Biochemist: The target is holo-[acyl-carrier-protein] synthase from Exiguobacterium sp.: MIVGIGVDIVELDRMARSMKQPRFLKRLLTDAEYELSQQYPLPRQIEFVSGRFAAKEAYAKAIGTGIAHGLSWRHIEILPDETGRPVMTAPFVGKIHVSISHSQTYAIAQVILEEEGHHVSS

The starting nanobody, numbered sequentially along its chain, is: EVQVVESGGGLVQPGGSLRLSCAASGFSSRYFILVIAWYRQAPGNQHERVAIISRDGYINYRDSVKGRFTISRDNAKNTGYLQMNSLKSEDTAVYYCATALKDINVPTEREVYWGQGTQVTVSS

Structure prediction before any mutation:
Amino acid sequence: MIVGIGVDIVELDRMARSMKQPRFLKRLLTDAEYELSQQYPLPRQIEFVSGRFAAKEAYAKAIGTGIAHGLSWRHIEILPDETGRPVMTAPFVGKIHVSISHSQTYAIAQVILEEEGHHVSS
Amino acid sequence: EVQVVESGGGLVQPGGSLRLSCAASGFSSRYFILVIAWYRQAPGNQHERVAIISRDGYINYRDSVKGRFTISRDNAKNTGYLQMNSLKSEDTAVYYCATALKDINVPTEREVYWGQGTQVTVSS
């Protein structure tokens, strides 16, 4: 059963400006995400960071709290699997679906949260 | 085989307290518990999340239990706890623990395990 849906869109130029701040990436990204981002040239880095920002915002919208009330950016992690598909890990027990896309100007992400009914019928 | 076992349910009067435990076992040190959550289901209702705690210290509560319930975890024992104070009749339900285990070596893989449930009954 779907229990939450969130979407977020971000401008790459806004993200490029934010990335000039020395602590921005470390506040936004987990250590694993940060190390992965540093393997890319700057244009790809901006796309990567923008996609992660949008995905984390979309997650926060899907759960209904925003990045607030104890939820931080670093509680949410998006890493590629063996096929390169993004996989999100976050403080949610159910299944998390994430998709990320970008153009020359924007990054967009969608998050869908699913919970299975417990197998024991009440 | 991975097992999740709740304990600590029972019959209690309104205003009383109970402490639930959720013990996870049967997995190697290659895995760790990323998330522990408590769900509850009363007859005729859909299950609902009561509280959640992540390894990194994120905690969230359902509004109806905020201030009365406290979730915690002991990572060395692979055990989660739900302290339930000021219990009300509407808290009557079967309480389920869910754990998300993560493989240290495969950071995109996780598995979710559910306990069998423990009955909490709040009645005068």
């Amino acid at each position: 059963m779907i229990v939450g849906i969130g979407v977020d869109i971000v401008e790459l130029d806004r993200m490029a400006r934010s990335m000039k701040q020395p602590r921005f990436l470390k506040r936004l990204l987990t250590d694993a995400e940060y190390e992965l981002s540093q393997q890319y040239p700057l244009p790809r880095q901006i796309e990567f960071v923008s996609g992660r920002f949008a995905a984390k915002e979309a997650y926060a919208k899907a759960i209904g709290t925003g990045i607030a009330h104890g939820l931080s950016w670093r509680h949410i992690e998006i890493l590629p699997d063996e096929t390169g598909r993004p996989v999100m890990t976050a403080p949610f027990v159910g299944k998390i679906h994430v998709s990320i896309s970008h153009s020359q100007t924007y990054a967009i992400a969608q998050v869908i949260l699913e919970e299975e009914g417990h197998h024991v019928s009440s | 085989e991975v097992q999740v076992v709740e304990s600590g349910g029972g019959l209690v009067q309104p205003g009383g307290s109970l402490r639930l435990s959720c013990a996870a076992s049967g997995f190697s040190s290659r895995y760790f518990i990323l998330v522990i959550a408590w769900y509850r289901q009363a007859p005729g209702n859909q299950h609902e999340r009561v509280a959640i705690i992540s390894r990194d210290g994120y905690i969230n509560y359902r509004d109806s239990v905020k201030g009365r319930f406290t979730i915690s975890r002991d990572n060395a024992k692979n055990t989660g706890y739900l302290q339930m104070n000021s219990l009300k009749s509407e808290d009557t339900a079967v309480y389920y623990c869910a754990t998300a285990l993560k493989d240290i070596n495969v950071p995109t893989e996780r598995e979710v395990y559910w306990g069998q449930g423990t009955q909490v009954t709040v009645s005068s």

Structural biologist: The structures and changes in binding I describe are all predicted, not measured.

Biochemist: How would I52W/S54V change the binder's engagement with the target?

Structural biologist: It is predicted to weaken engagement, so the starting sequence remains the working design. In CDR2, Ile52 rests against target Phe92 and Ser54 against target Pro91. Both replacements settle on Pro91, which binder Tyr58 no longer touches. Binder Asp56 gains a hydrogen bond to target His75, but the added bulk may crowd this loop.

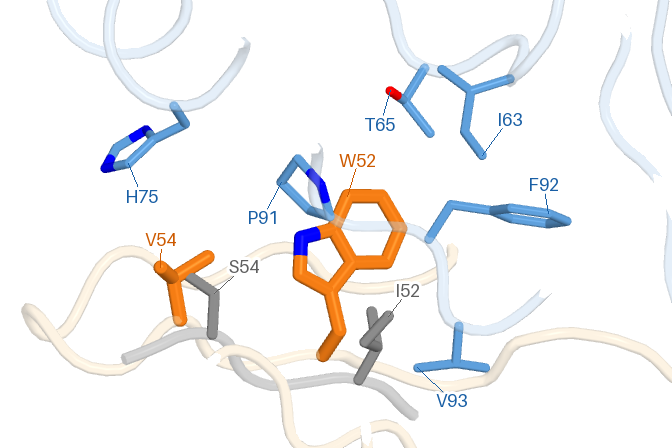
I52W/S54V near target Pro91 and Phe92, with old side chains gray, new ones orange and target residues blue. Here and below, any dashes link polar atoms that lie close in one sampled model; the text follows the consensus of the predictions, so the two can differ.

Biochemist: Should I expect A98V/V112Y to boost binding?

Structural biologist: No, expect a steep decline. In CDR3, Ala98 grazes target Val93 and Val112 sits against it. With both enlarged, the binder has no reliable placement. Crowding around Val93 is plausible, though I cannot blame either substitution alone.

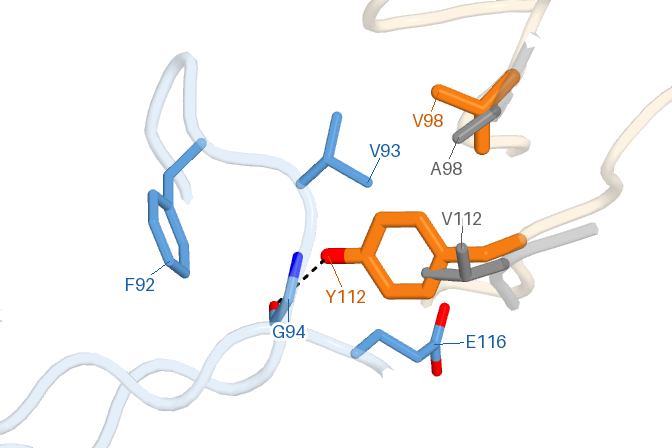
A98V/V112Y beside target Phe92, Val93 and Gly94.

Biochemist: What is the impact of P107W on binding strength?

Structural biologist: Predicted binding strength decreases. Tryptophan keeps this CDR3 proline's contact with target Leu79, but binder Thr108 loses its own, and the salt bridge from binder Lys102 to target Glu77 disappears. Proline's rigid ring may hold the loop in a shape that serves its neighbours.

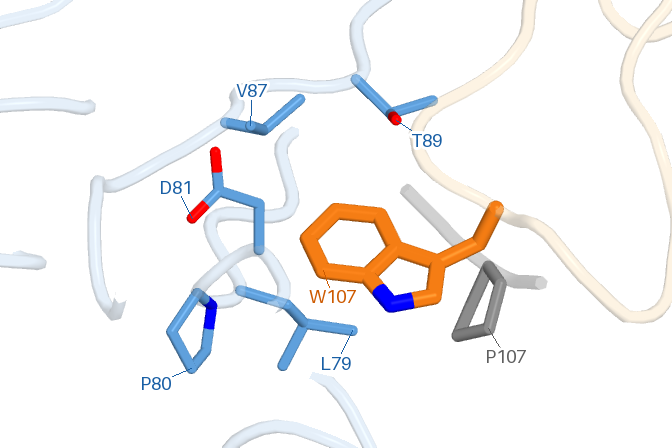
P107W beside target Leu79, Pro80 and Val87.

Biochemist: Suppose I say S54A/R110P would impair recognition of the target. True?

Structural biologist: True, modelled recognition is impaired. Binder Ala54 still meets target Pro91. In CDR3, however, Arg110 donates hydrogen bonds to the backbone of target Phe92, Val93 and Gly94, while proline cannot donate and finds no lasting contact. The binder's Lys102 salt bridge and Thr108 packing also go, suggesting that proline distorts CDR3, although its effect is not isolated.

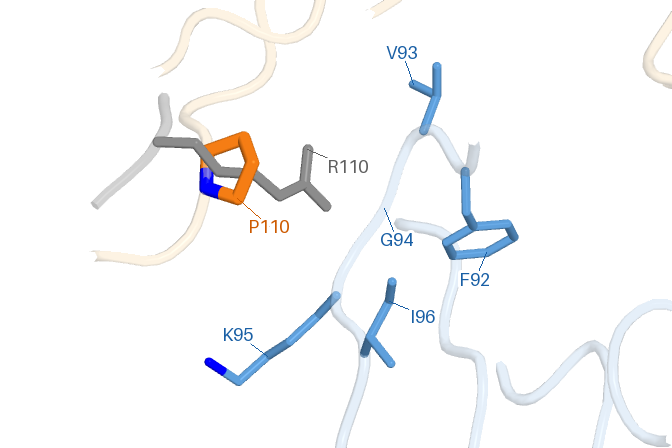
R110P alongside target Phe92, Val93 and Gly94.

Biochemist: What would R49K do to engagement?

Structural biologist: It leaves predicted engagement about the same and is not kept. Framework Arg49 only brushes target Pro91 and Phe92, and lysine is similarly peripheral, near target Ile63, Phe92 and Glu115. One long, positive side chain seems able to stand in for the other.

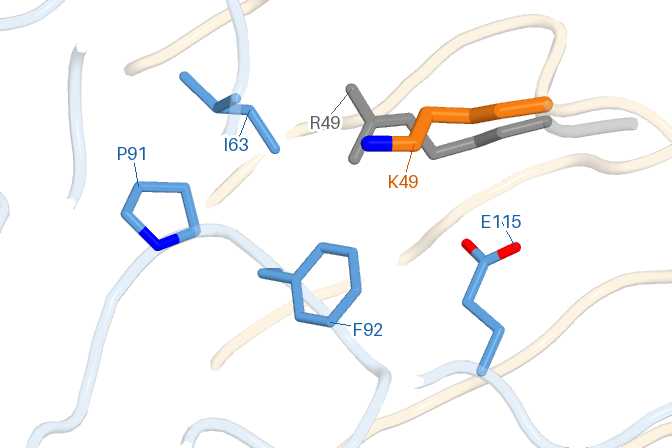
R49K near target Ile63, Phe92 and Glu115.

Biochemist: Is V112L likely to boost binding?

Structural biologist: No, expect essentially no change, so valine stays. The longer leucine lies against target Gly94 instead of Val93, and binder His47 trades contact with target Gly117 for a hydrogen bond to Glu115. These exchanges appear to balance out.

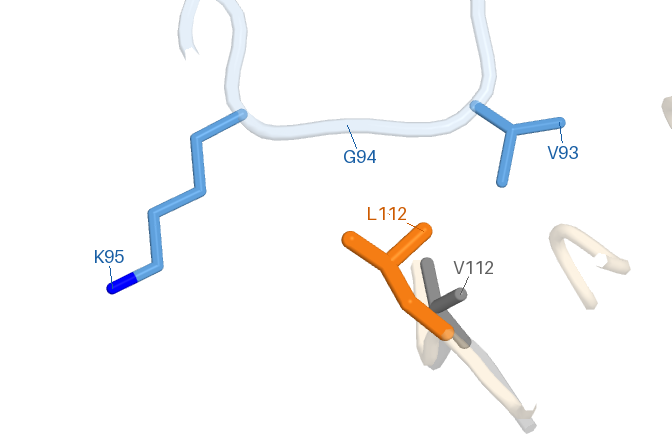
V112L beside target Val93, Gly94 and Lys95.

Biochemist: Tell me how T108D affects binding strength.

Structural biologist: Computed binding strength falls. Binder Thr108 lies against the hydrophobic target residues Leu79 and Val87. Aspartate keeps Val87 but leaves Leu79 and brings its negative charge close to target Asp81. Repulsion is a likely cost, and the binder's Lys102 salt bridge is lost too.

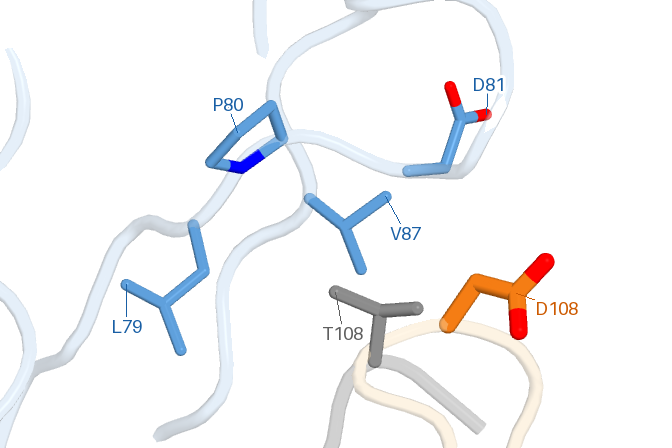
T108D among target Leu79, Asp81 and Val87.

Biochemist: True or false: I52E would impair recognition?

Structural biologist: True, and severely, according to the prediction. Binder Ile52 offers a hydrophobic surface to target Phe92, whereas the glutamate variant yields no dependable complex. I infer that a carboxylate is costly to bury beside that aromatic ring.

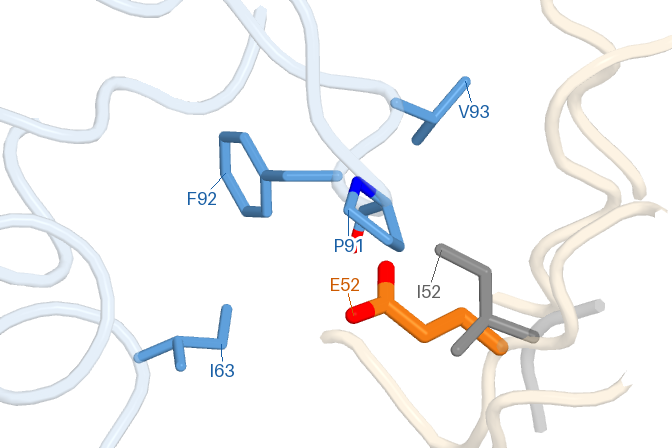
I52E near target Pro91, Phe92 and Val93.

Biochemist: How would V112N alter engagement?

Structural biologist: It strengthens predicted engagement, and this variant becomes the working design. Asparagine preserves valine's contact with target Val93, reaches Gly94 and forms a hydrogen bond to that glycine's backbone. Binder Arg110 gives up its bonds to Val93 and Gly94, retaining the one to Phe92. A short amide seems well suited to this loop, pairing with the backbone while still fitting snugly.

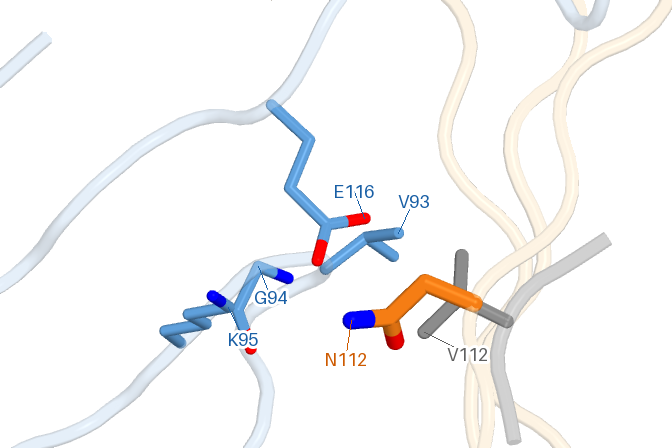
V112N alongside target Val93 and Gly94.

Biochemist: Should I expect a boost from H47S/N112Q?

Structural biologist: No, a decline is predicted. In the working design, framework His47 leans on target His118 and hydrogen-bonds to it, while serine makes no persistent contact. Binder Gln112 loses the Gly94 backbone bond and merely skims the target loop. Its extra methylene may misplace the amide, but either loss could explain the result.

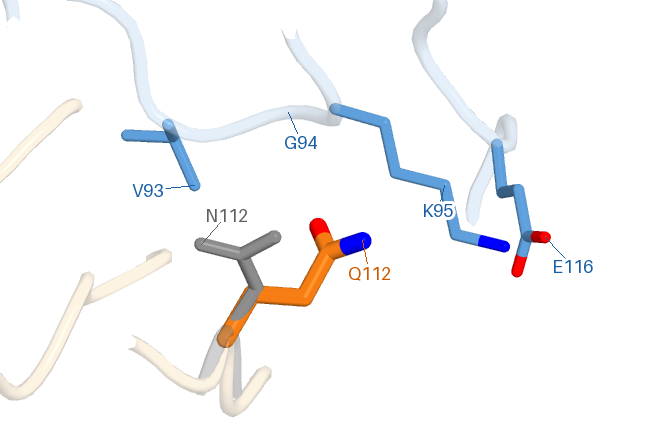
N112Q near target Val93, Gly94 and Lys95.

Biochemist: What impact does R49L have on binding strength?

Structural biologist: Modelled binding strength decreases. Binder Arg49 lightly touches target Ile63, Pro91 and Phe92, and leucine loses even that. Such faint contacts hardly explain the drop. Since lysine is tolerated, length or positive charge may matter here.

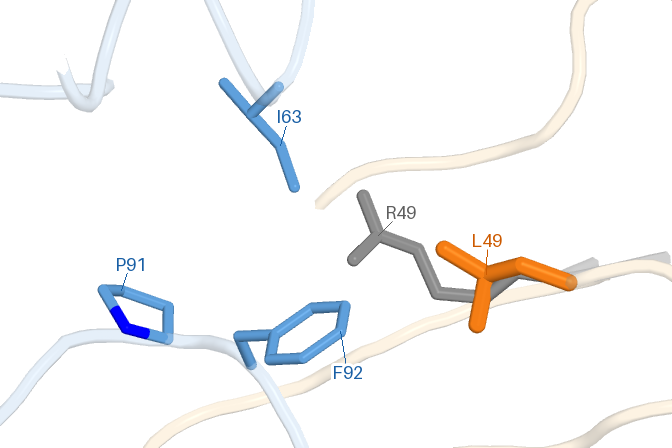
R49L near target Ile63, Pro91 and Phe92.

Biochemist: Would it be true to say R49N/Y113P impairs recognition?

Structural biologist: Yes, predicted recognition suffers greatly. Binder Arg49 is marginal to the interface and Tyr113 has no stable target contact, yet the variant cannot be placed with confidence. Proline might disturb the backbone at the end of CDR3, next to Asn112, but the contacts do not establish a cause.

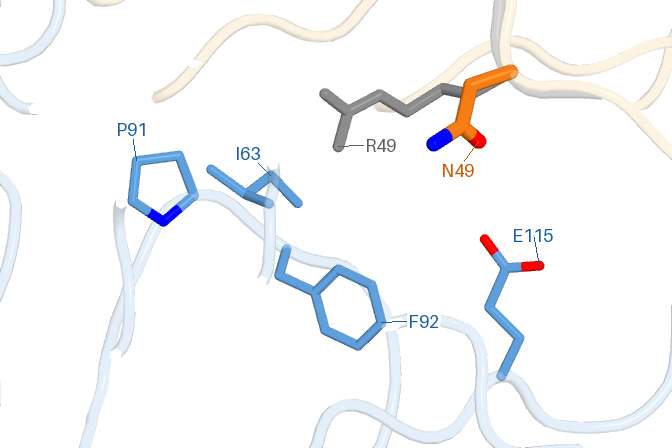
R49N near target Ile63 and Phe92, with the variant laid onto the earlier design's pose.

Biochemist: How would engagement respond to R49Q/T108A?

Structural biologist: It is expected to weaken. Binder Gln49 lacks arginine's glancing contacts. Binder Thr108 now touches target Leu79, Asp81 and Val87, and the smaller alanine no longer reaches Leu79. Both the lost charge and the reduced packing could contribute.

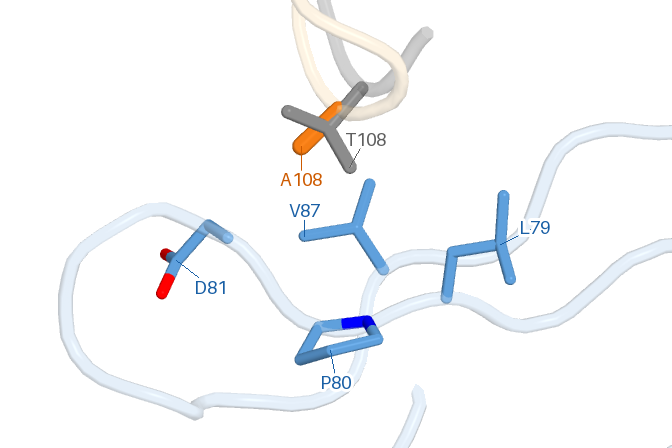
T108A beside target Leu79, Asp81 and Val87.

Biochemist: Can I expect A100V to boost binding?

Structural biologist: No, expect about the same binding, and the working design keeps alanine. In CDR3, Ala100 only grazes target Phe92 and Val93, while valine sits firmly against Val93. However, binder Val35 loses that same partner, and framework Tyr39 and His47 lose packing on target Glu115 and His118, respectively. The gain seems to be offset.

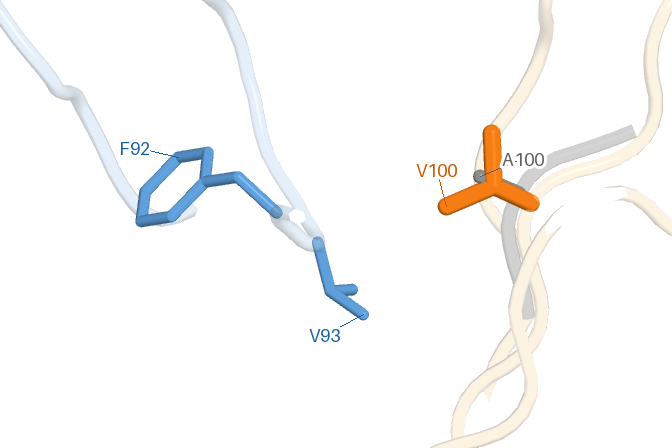
A100V beside target Phe92 and Val93.

Biochemist: What is the effect of V106R/R110L on binding strength?

Structural biologist: Predicted binding strength increases greatly, and both substitutions enter the working design. Binder position 106 has no sustained target contact as either valine or arginine. Leu110 exchanges arginine's bond to the target Phe92 backbone for packing against target Thr89. Binder Lys102 gains a hydrogen bond to Thr89 and Pro107 reaches target Pro80, while Thr108 leaves target Leu79 and Val87. Leucine may let CDR3 settle more favorably around Thr89, but Arg106 could act indirectly, so the credit belongs to the pair.

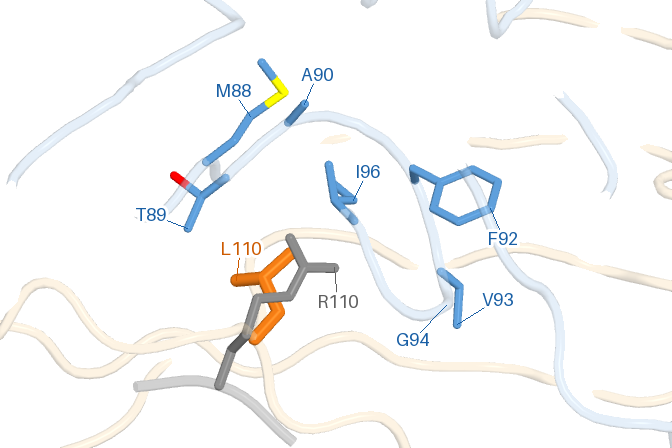
R110L near target Thr89, Phe92 and Val93.

Biochemist: Which design comes out best overall?

Structural biologist: The one carrying V106R/R110L/V112N. It is predicted to bind far better than the start, with a confidently modelled interface: EVQVVESGGGLVQPGGSLRLSCAASGFSSRYFILVIAWYRQAPGNQHERVAIISRDGYINYRDSVKGRFTISRDNAKNTGYLQMNSLKSEDTAVYYCATALKDINRPTELENYWGQGTQVTVSS

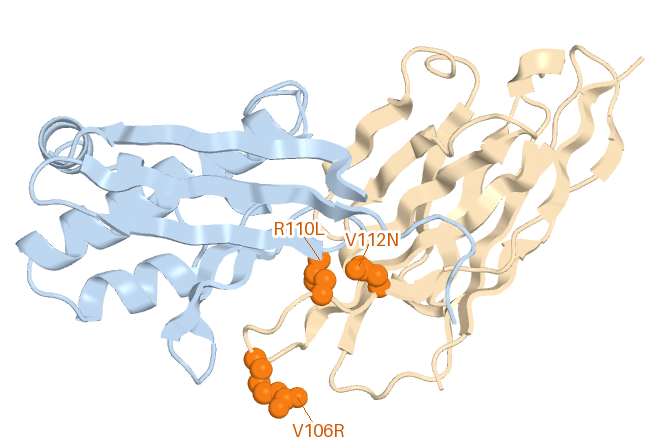
The whole final complex, with the target pale blue, the binder pale orange and the V106R/R110L/V112N side chains as orange spheres.

Biochemist: What does this target want from a binder?

Structural biologist: The predictions favor a close fit along the target stretch from Thr89 to Gly94. On the binder, that means a short amide at 112 for the Gly94 backbone, compact Val35 and Ala98 against Val93, and small Ser54 against Pro91. They also favor hydrophobic Leu110 against Thr89, though its benefit is seen only together with Arg106.

Around that core, the binder's positive Lys102 pairs with target Glu77 and bonds to Thr89, and its rigid Pro107 meets target Leu79 and Pro80. Its aromatic Tyr58 covers target Gly70, Leu71, His75 and Pro91. The framework takes part too: Tyr39 and His47 hydrogen-bond to target Glu115, while His47, Tyr96 and Trp114 surround target His118. Several of these positions are never varied, so their importance is inferred from contacts alone.

The predictions also favor keeping isoleucine at binder position 52 and a long, positive residue at 49. They disfavor negative charge at 52 or 108 and tryptophan at 107. On the less certain evidence of paired substitutions, they argue against enlarging 52 and 54 together or 98 and 112 together, and against proline at 110 or 113.